The target is an HTH arsR-type domain-containing protein from Weissella. Its binding site spans a helical face and the strands beside it, and the binder is a 69-residue minibinder.

Target sequence: MGDKMAQEQALLQAVAGFYKVLGNESRLAILHYMVMHPGPVYVSELVAQTGIAQPTVSKHLAILYQNHVVTRETSGNRVYYEIYDQHLKQTLEATFTHLEHMDISN

Starting binder: MTIEEFFRRVFNSLAEEGAPLETYKVLFEDGRIEGSHDLQQQGMSKEEADRVAYEAARRGYEAALRDNS

Modelled complex:
């Protein structure tokens, strides 16, 4: 009973931390590409497509993975990344779509 | 840039962001795997590439620790 408030507080802290992770332009550029291109991606693909230097892409992917924004799979001699799940993908899509409607590129 | 310098720079960047240890572990593993792949593309055997990438990652991490001591 007293733990219900502690559970809610923990959830709100987690959600706040999650949005802080998303509040980075370079991380959002990576996530935008991943949302628009279904399936797992390599670091090299993200570097080529976003123009962000490889150390920076690698850092952001590690941060995104640790914060449950992306998953990673190690297969043979490569590492692949993907948006964590379908619900998160839909949330990110909605966020990008919402801001496109706001005419921010004038 | 060498694999060692790549790791030094990225570990320093993680430290600047206050990233927890688990994030360093993820980067160490993933960067080592990708570094080995790059070395293999240059003609190195997988076994040698894995060893060189691992040692470079370790040295880069140690260098980053010294930078922040």
């Amino acid at each position: 009973m007293g733990d219900k408030m502690a559970q809610e507080q923990a959830l709100l802290q987690a959600v706040a931390g999650f949005y802080k992770v998303l509040g980075n332009e370079s991380r959002l550029a990576i996530l935008h590409y991943m949302v628009m291109h279904p399936g797992p991606v390599y670091v090299s693909e993200l570097v080529a497509q976003t123009g962000i230097a490889q150390p920076t892409v690698s850092k952001h992917l590690a941060i995104l993975y640790q914060n449950h924004v992306v998953t990673r799979e190690t297969s043979g001699n490569r590492v692949y990344y993907e948006i964590y799940d379908q619900h998160l993908k839909q949330t990110l899509e909605a966020t990008f779509t919402h801001l496109e409607h706001m005419d921010i590129s004038n | 840039m060498t694999i060692e310098e790549f790791f030094r720079r990225v570990f320093n960047s993680l430290a600047e962001e206050g990233a927890p240890l688990e994030t360093y572990k993820v980067l160490f593993e993933d960067g080592r795997i990708e570094g080995s792949h790059d070395l293999q593309q240059q003609g190195m055997s997988k076994e040698e590439a894995d060893r060189v990438a691992y040692e470079a990652a370790r040295r880069g991490y140690e260098a980053a620790l010294r930078d922040n001591s």

Every structure and outcome here comes from a model's prediction, not from an experiment. The binder's first helix lies along target P55, K59 and I63, while its second runs past target A62 toward R72, R78, V79 and Y81. Each trial mutates the parent, meaning the best design so far, and is compared with it.

Does D30L weaken binding? Yes, severely, the model predicts. In the parent, binder D30 forms a salt bridge with target R72, hydrogen-bonds to Y81 and rests against V79. Leucine cannot make those polar bonds, which may be why the variant cannot be placed reliably. D30 stays.

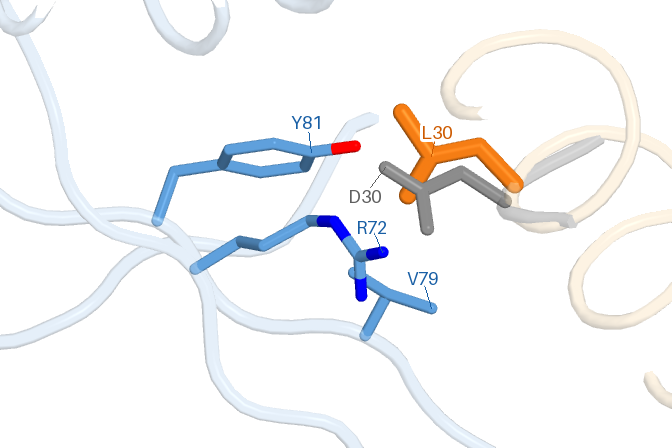
D30L is laid onto the parent's pose, with the old side chain gray, the new one orange, and target R72, V79 and Y81 blue. Throughout, dashed lines are the polar contacts of just the one model drawn; the text counts only contacts that most of the models share.

If we make D30Y, do we lose affinity? Yes, predicted affinity falls sharply, and no dependable binding arrangement emerges. Tyrosine can hydrogen-bond, but it is bulky and lacks the charge that pairs with target R72, so it is probably a poor substitute.

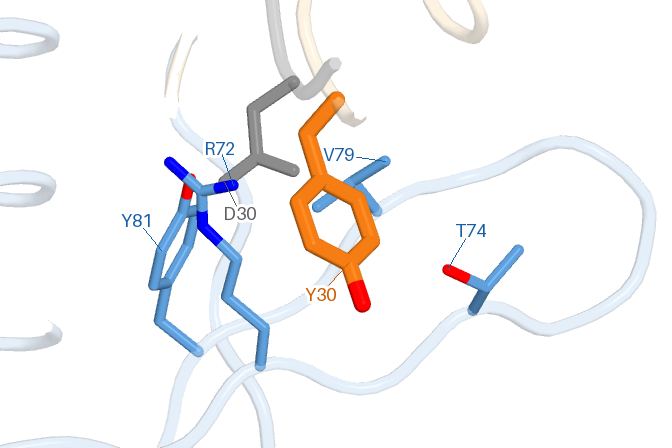
D30Y is shown with target R72, T74, V79 and Y81.

Quick sanity check on S13W: gain, loss, or wash? A predicted wash, so the parent stands. In the first helix, tryptophan still touches target K59 but gives up serine's hydrogen bond to it. That bond seems dispensable, and the extra bulk brings no evident benefit.

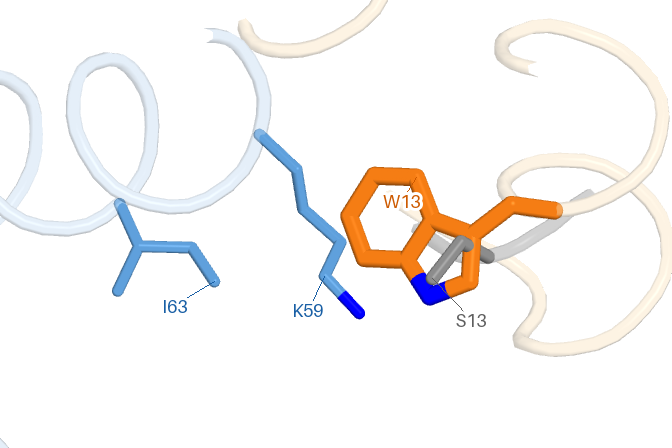
S13W is shown with target K59 and I63.

Does L27R weaken binding? Yes, modelled binding is far weaker. Binder L27, in the second helix, lies against target S58, and with arginine there the model finds no convincing fit. A long, positive side chain may crowd this spot and be repelled by nearby target K59.

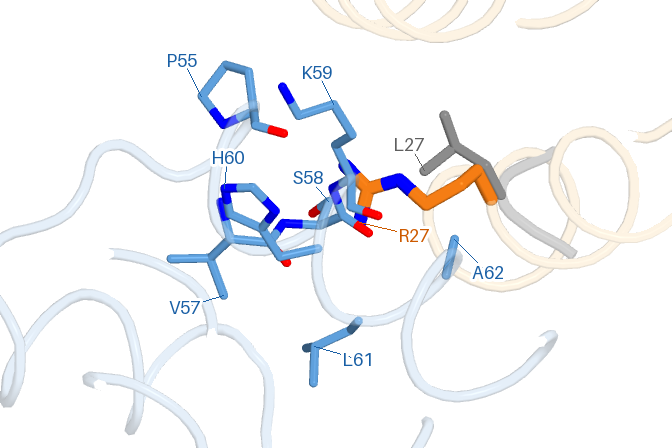
L27R is laid onto the parent's pose near target P55, S58, K59 and A62.

If we make S13G, do we lose affinity? No, we gain predicted affinity, and S13G joins the parent. Glycine loses the hydrogen bond to target K59 and only grazes that residue, while binder E17 gains contact with target I63. Removing the side chain may let the helix settle differently, though the contacts leave the cause uncertain.

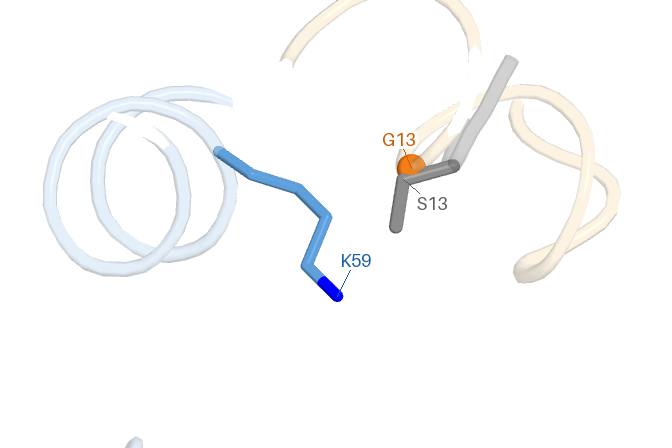
S13G is shown with target K59.

Is H37L a gain, a loss, or a wash? A large predicted loss. Binder H37, in the second helix, hydrogen-bonds to target R78. Leucine touches target N77 and R78 without that bond, and binder I33 loses contact with the arginine. Nonpolar packing apparently cannot replace the polar interaction.

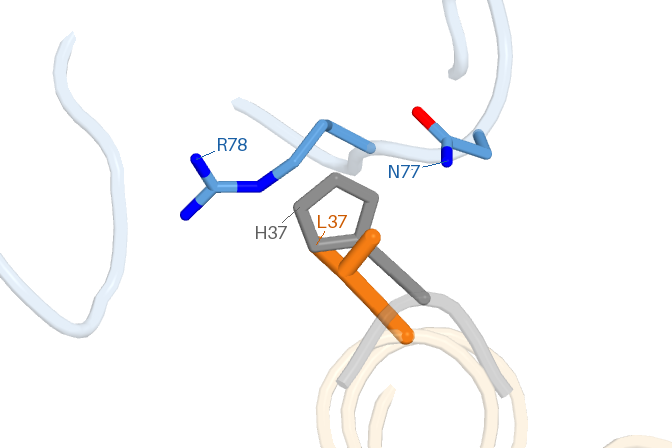
H37L is shown with target N77 and R78.

Does M1I weaken binding? No, computed binding looks unaffected, and the parent keeps M1. This methionine, at the binder's tip, rests on target P55, whereas isoleucine hardly reaches it. The contact probably contributes little.

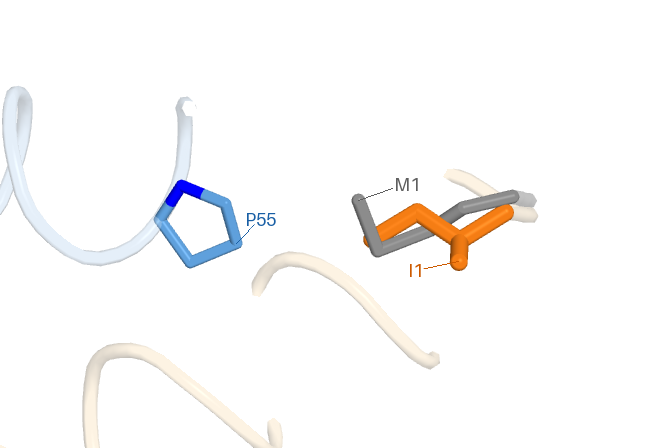
M1I is shown with target P55.

If we make D30N, do we lose affinity? Yes, the model expects a steep drop. Asparagine is nearly the shape of aspartate and hydrogen-bonds to target R72 and Y81, but the salt bridge and the contact with V79 are gone. So close a comparison suggests that the negative charge itself matters.

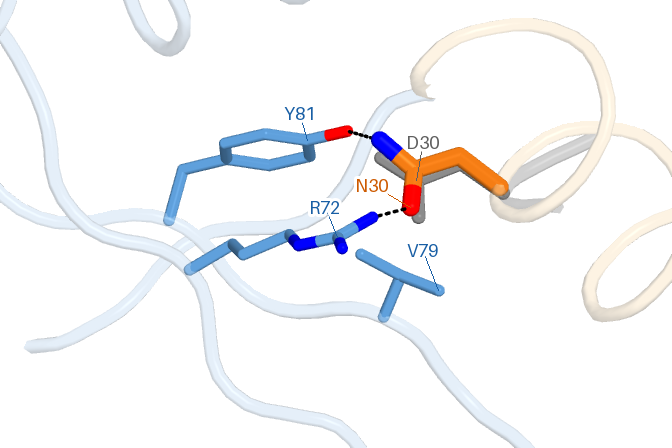
D30N is shown with target R72, V79 and Y81.

Quick check on T23M: gain, loss, or wash? A heavy loss in the prediction. Binder T23, in the second helix, sits against target A62 and I63, while methionine reaches I63 and Q66. Binder L14 also loses target K59 and I63, and binder V26 loses target A62. The longer side chain may prop the surfaces apart.

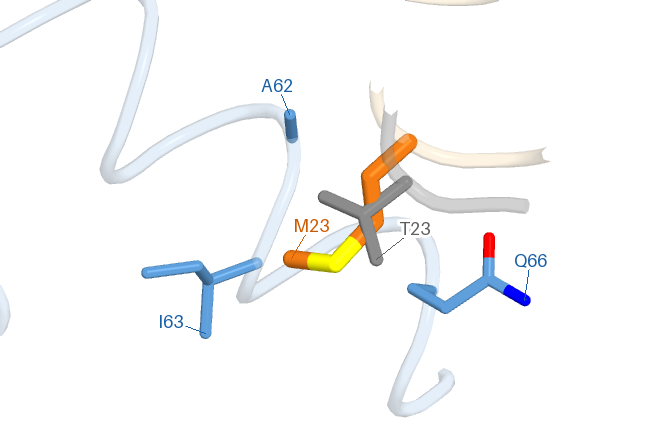
T23M is shown with target A62, I63 and Q66.

Does G13E weaken binding? No, predicted binding is about the same, and G13 stays. Where glycine offers almost nothing, glutamate adds a hydrogen bond to target T56 and a salt bridge with K59. However, binder L14 and T23 lose their hold on target I63, so lost packing may cancel the polar gains.

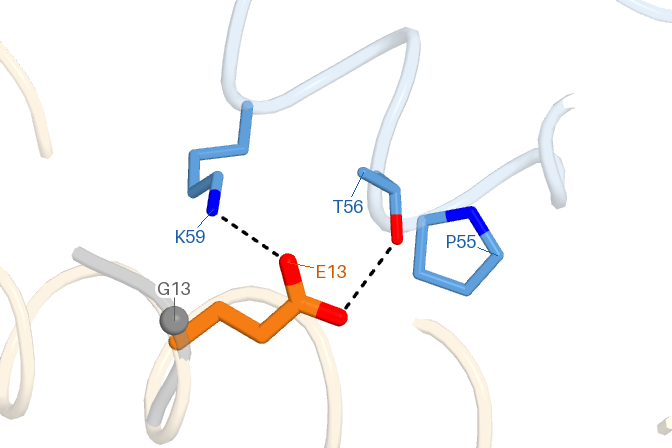
G13E is shown with target P55, T56 and K59.

If we make F6Y, do we lose affinity? Yes, computed affinity falls. Either ring, projecting from the first helix, lies against target Q54, P55 and S58, and tyrosine adds a hydrogen bond to S58. The contacts do not explain the loss, although taking a hydroxyl out of water can cost more than its new bond repays.

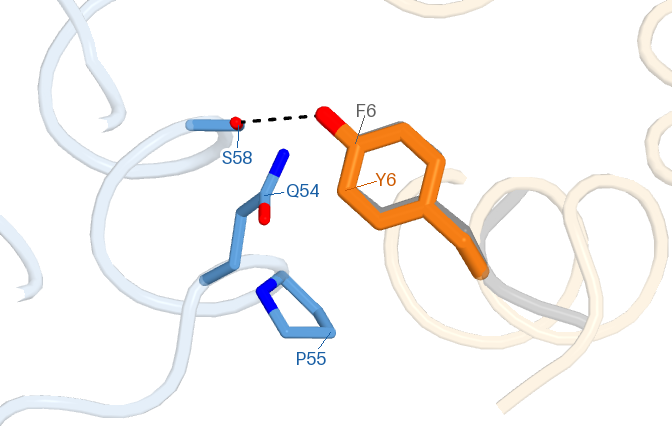
F6Y is shown with target Q54, P55 and S58.

What about R9E: gain, loss, or wash? A predicted gain, so R9E joins S13G in the parent. This first-helix position touches target P55 both before and after the mutation. Longer-range electrostatics is a plausible explanation, since an acid should suit a site bearing target R27, K59, R72 and R78 better than another positive charge does.

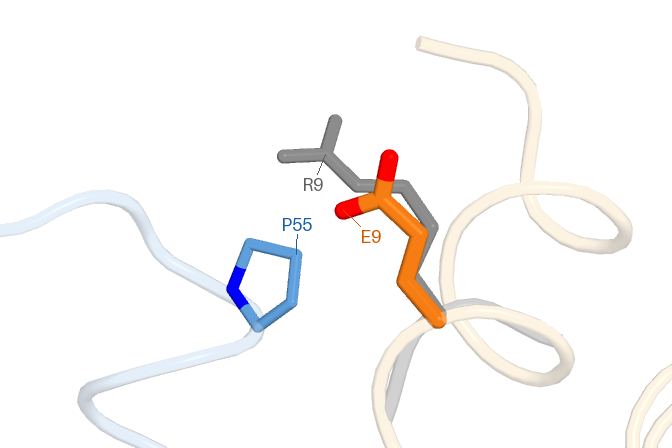
R9E is shown with target P55.

Does L27A weaken binding? No, it strengthens modelled binding and is carried forward. Leucine's contact with target S58 disappears, and alanine only brushes target A62. Taken with the arginine trial, this suggests that space is tight and a small side chain lets the second helix sit more comfortably.

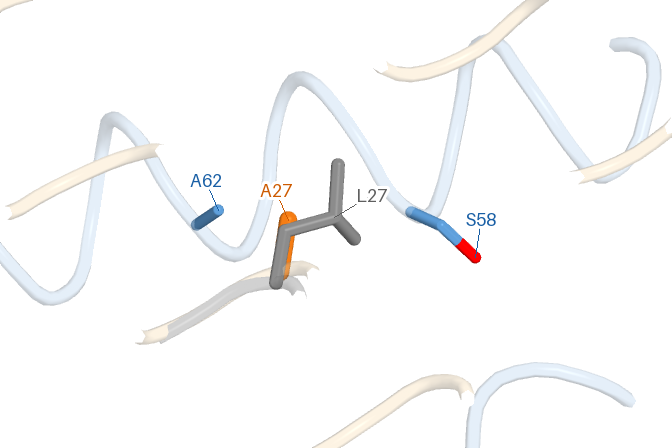
L27A is shown with target S58 and A62.

If we make L14E, do we lose affinity? Yes, a great deal of it, by prediction. Binder L14, in the first helix, lies against target K59 and I63, but glutamate keeps only K59. Binder E17 also loses its packing and salt bridge with that lysine. Even near a positive charge, this position seems to need a hydrophobic residue.

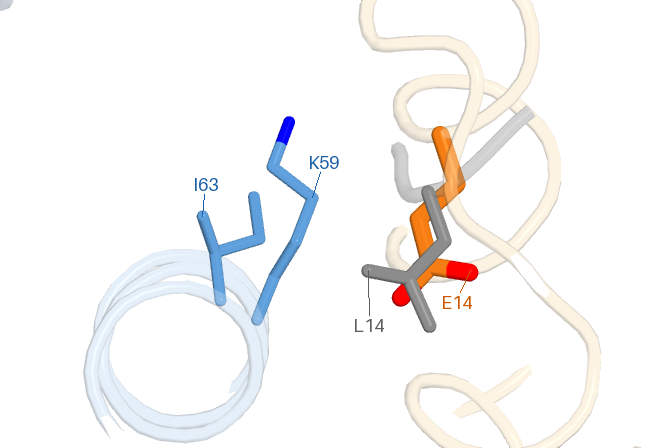
L14E is shown with target K59 and I63.

Quick sanity check on G18N: gain, loss, or wash? A wash in the model, leaving the parent unchanged. Neither residue at this binder loop position makes lasting contact with the target, which probably explains the indifference.

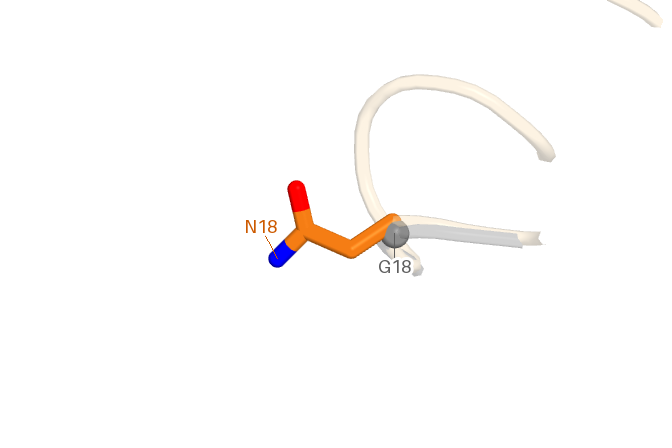
G18N is shown with no target residue close enough to draw.

Does D30F weaken binding? Yes, it is predicted to, and D30 stays. Phenylalanine lies against target Y65, R72 and Y81 but forfeits the salt bridge and hydrogen bond, while binder I33 loses target R78. Aromatic packing seems to repay only part of what aspartate provides.

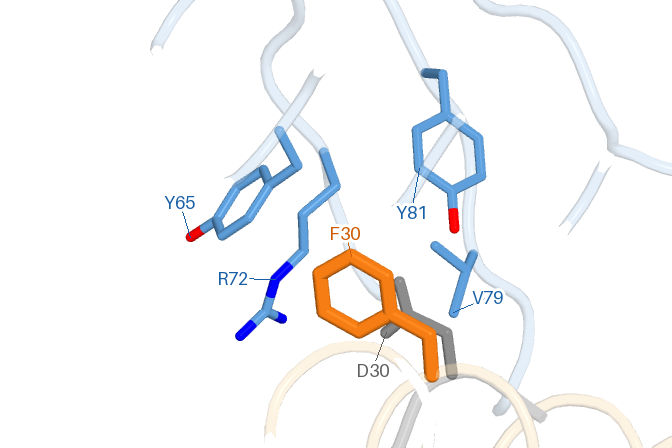
D30F is shown with target Y65, R72, V79 and Y81.

The best design overall is R9E+S13G+L27A. It is predicted to bind far better than the starting binder, and its interface is modelled with confidence.

Final binder: MTIEEFFREVFNGLAEEGAPLETYKVAFEDGRIEGSHDLQQQGMSKEEADRVAYEAARRGYEAALRDNS

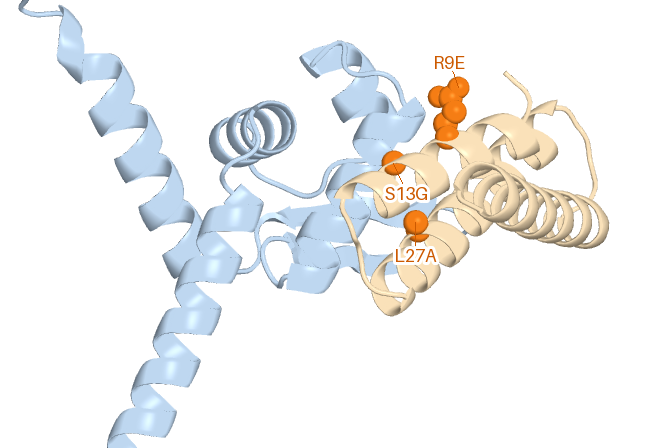
The whole final complex is shown with the target pale blue, the binder pale orange, and the side chains that differ from the start as orange spheres.

What does this target want from a binder? The predictions favor acidic residues facing its basic ones. The clearest case is binder D30 against target R72 and Y81, where every neutral replacement tried fares worse. In the final model, binder E17 also pairs with target R27 and K59, binder E29 with target R72, and binder E34 with target R78, though no trial tests these acids directly. Glutamate is favored over arginine at binder position 9, and polar histidine over leucine at 37.

On the target's helical face, the predictions favor closely fitted packing: binder F6 against target P55, hydrophobic binder L14 against target I63, and compact residues at binder positions 23 and 27. Glycine or glutamate serves at binder position 13, while 1 and 18 appear tolerant. The model disfavors a longer side chain at 23, arginine at 27, an acid at 14 and an added hydroxyl at 6. A new polar bond alone does not guarantee better predicted binding, especially when neighboring packing is lost.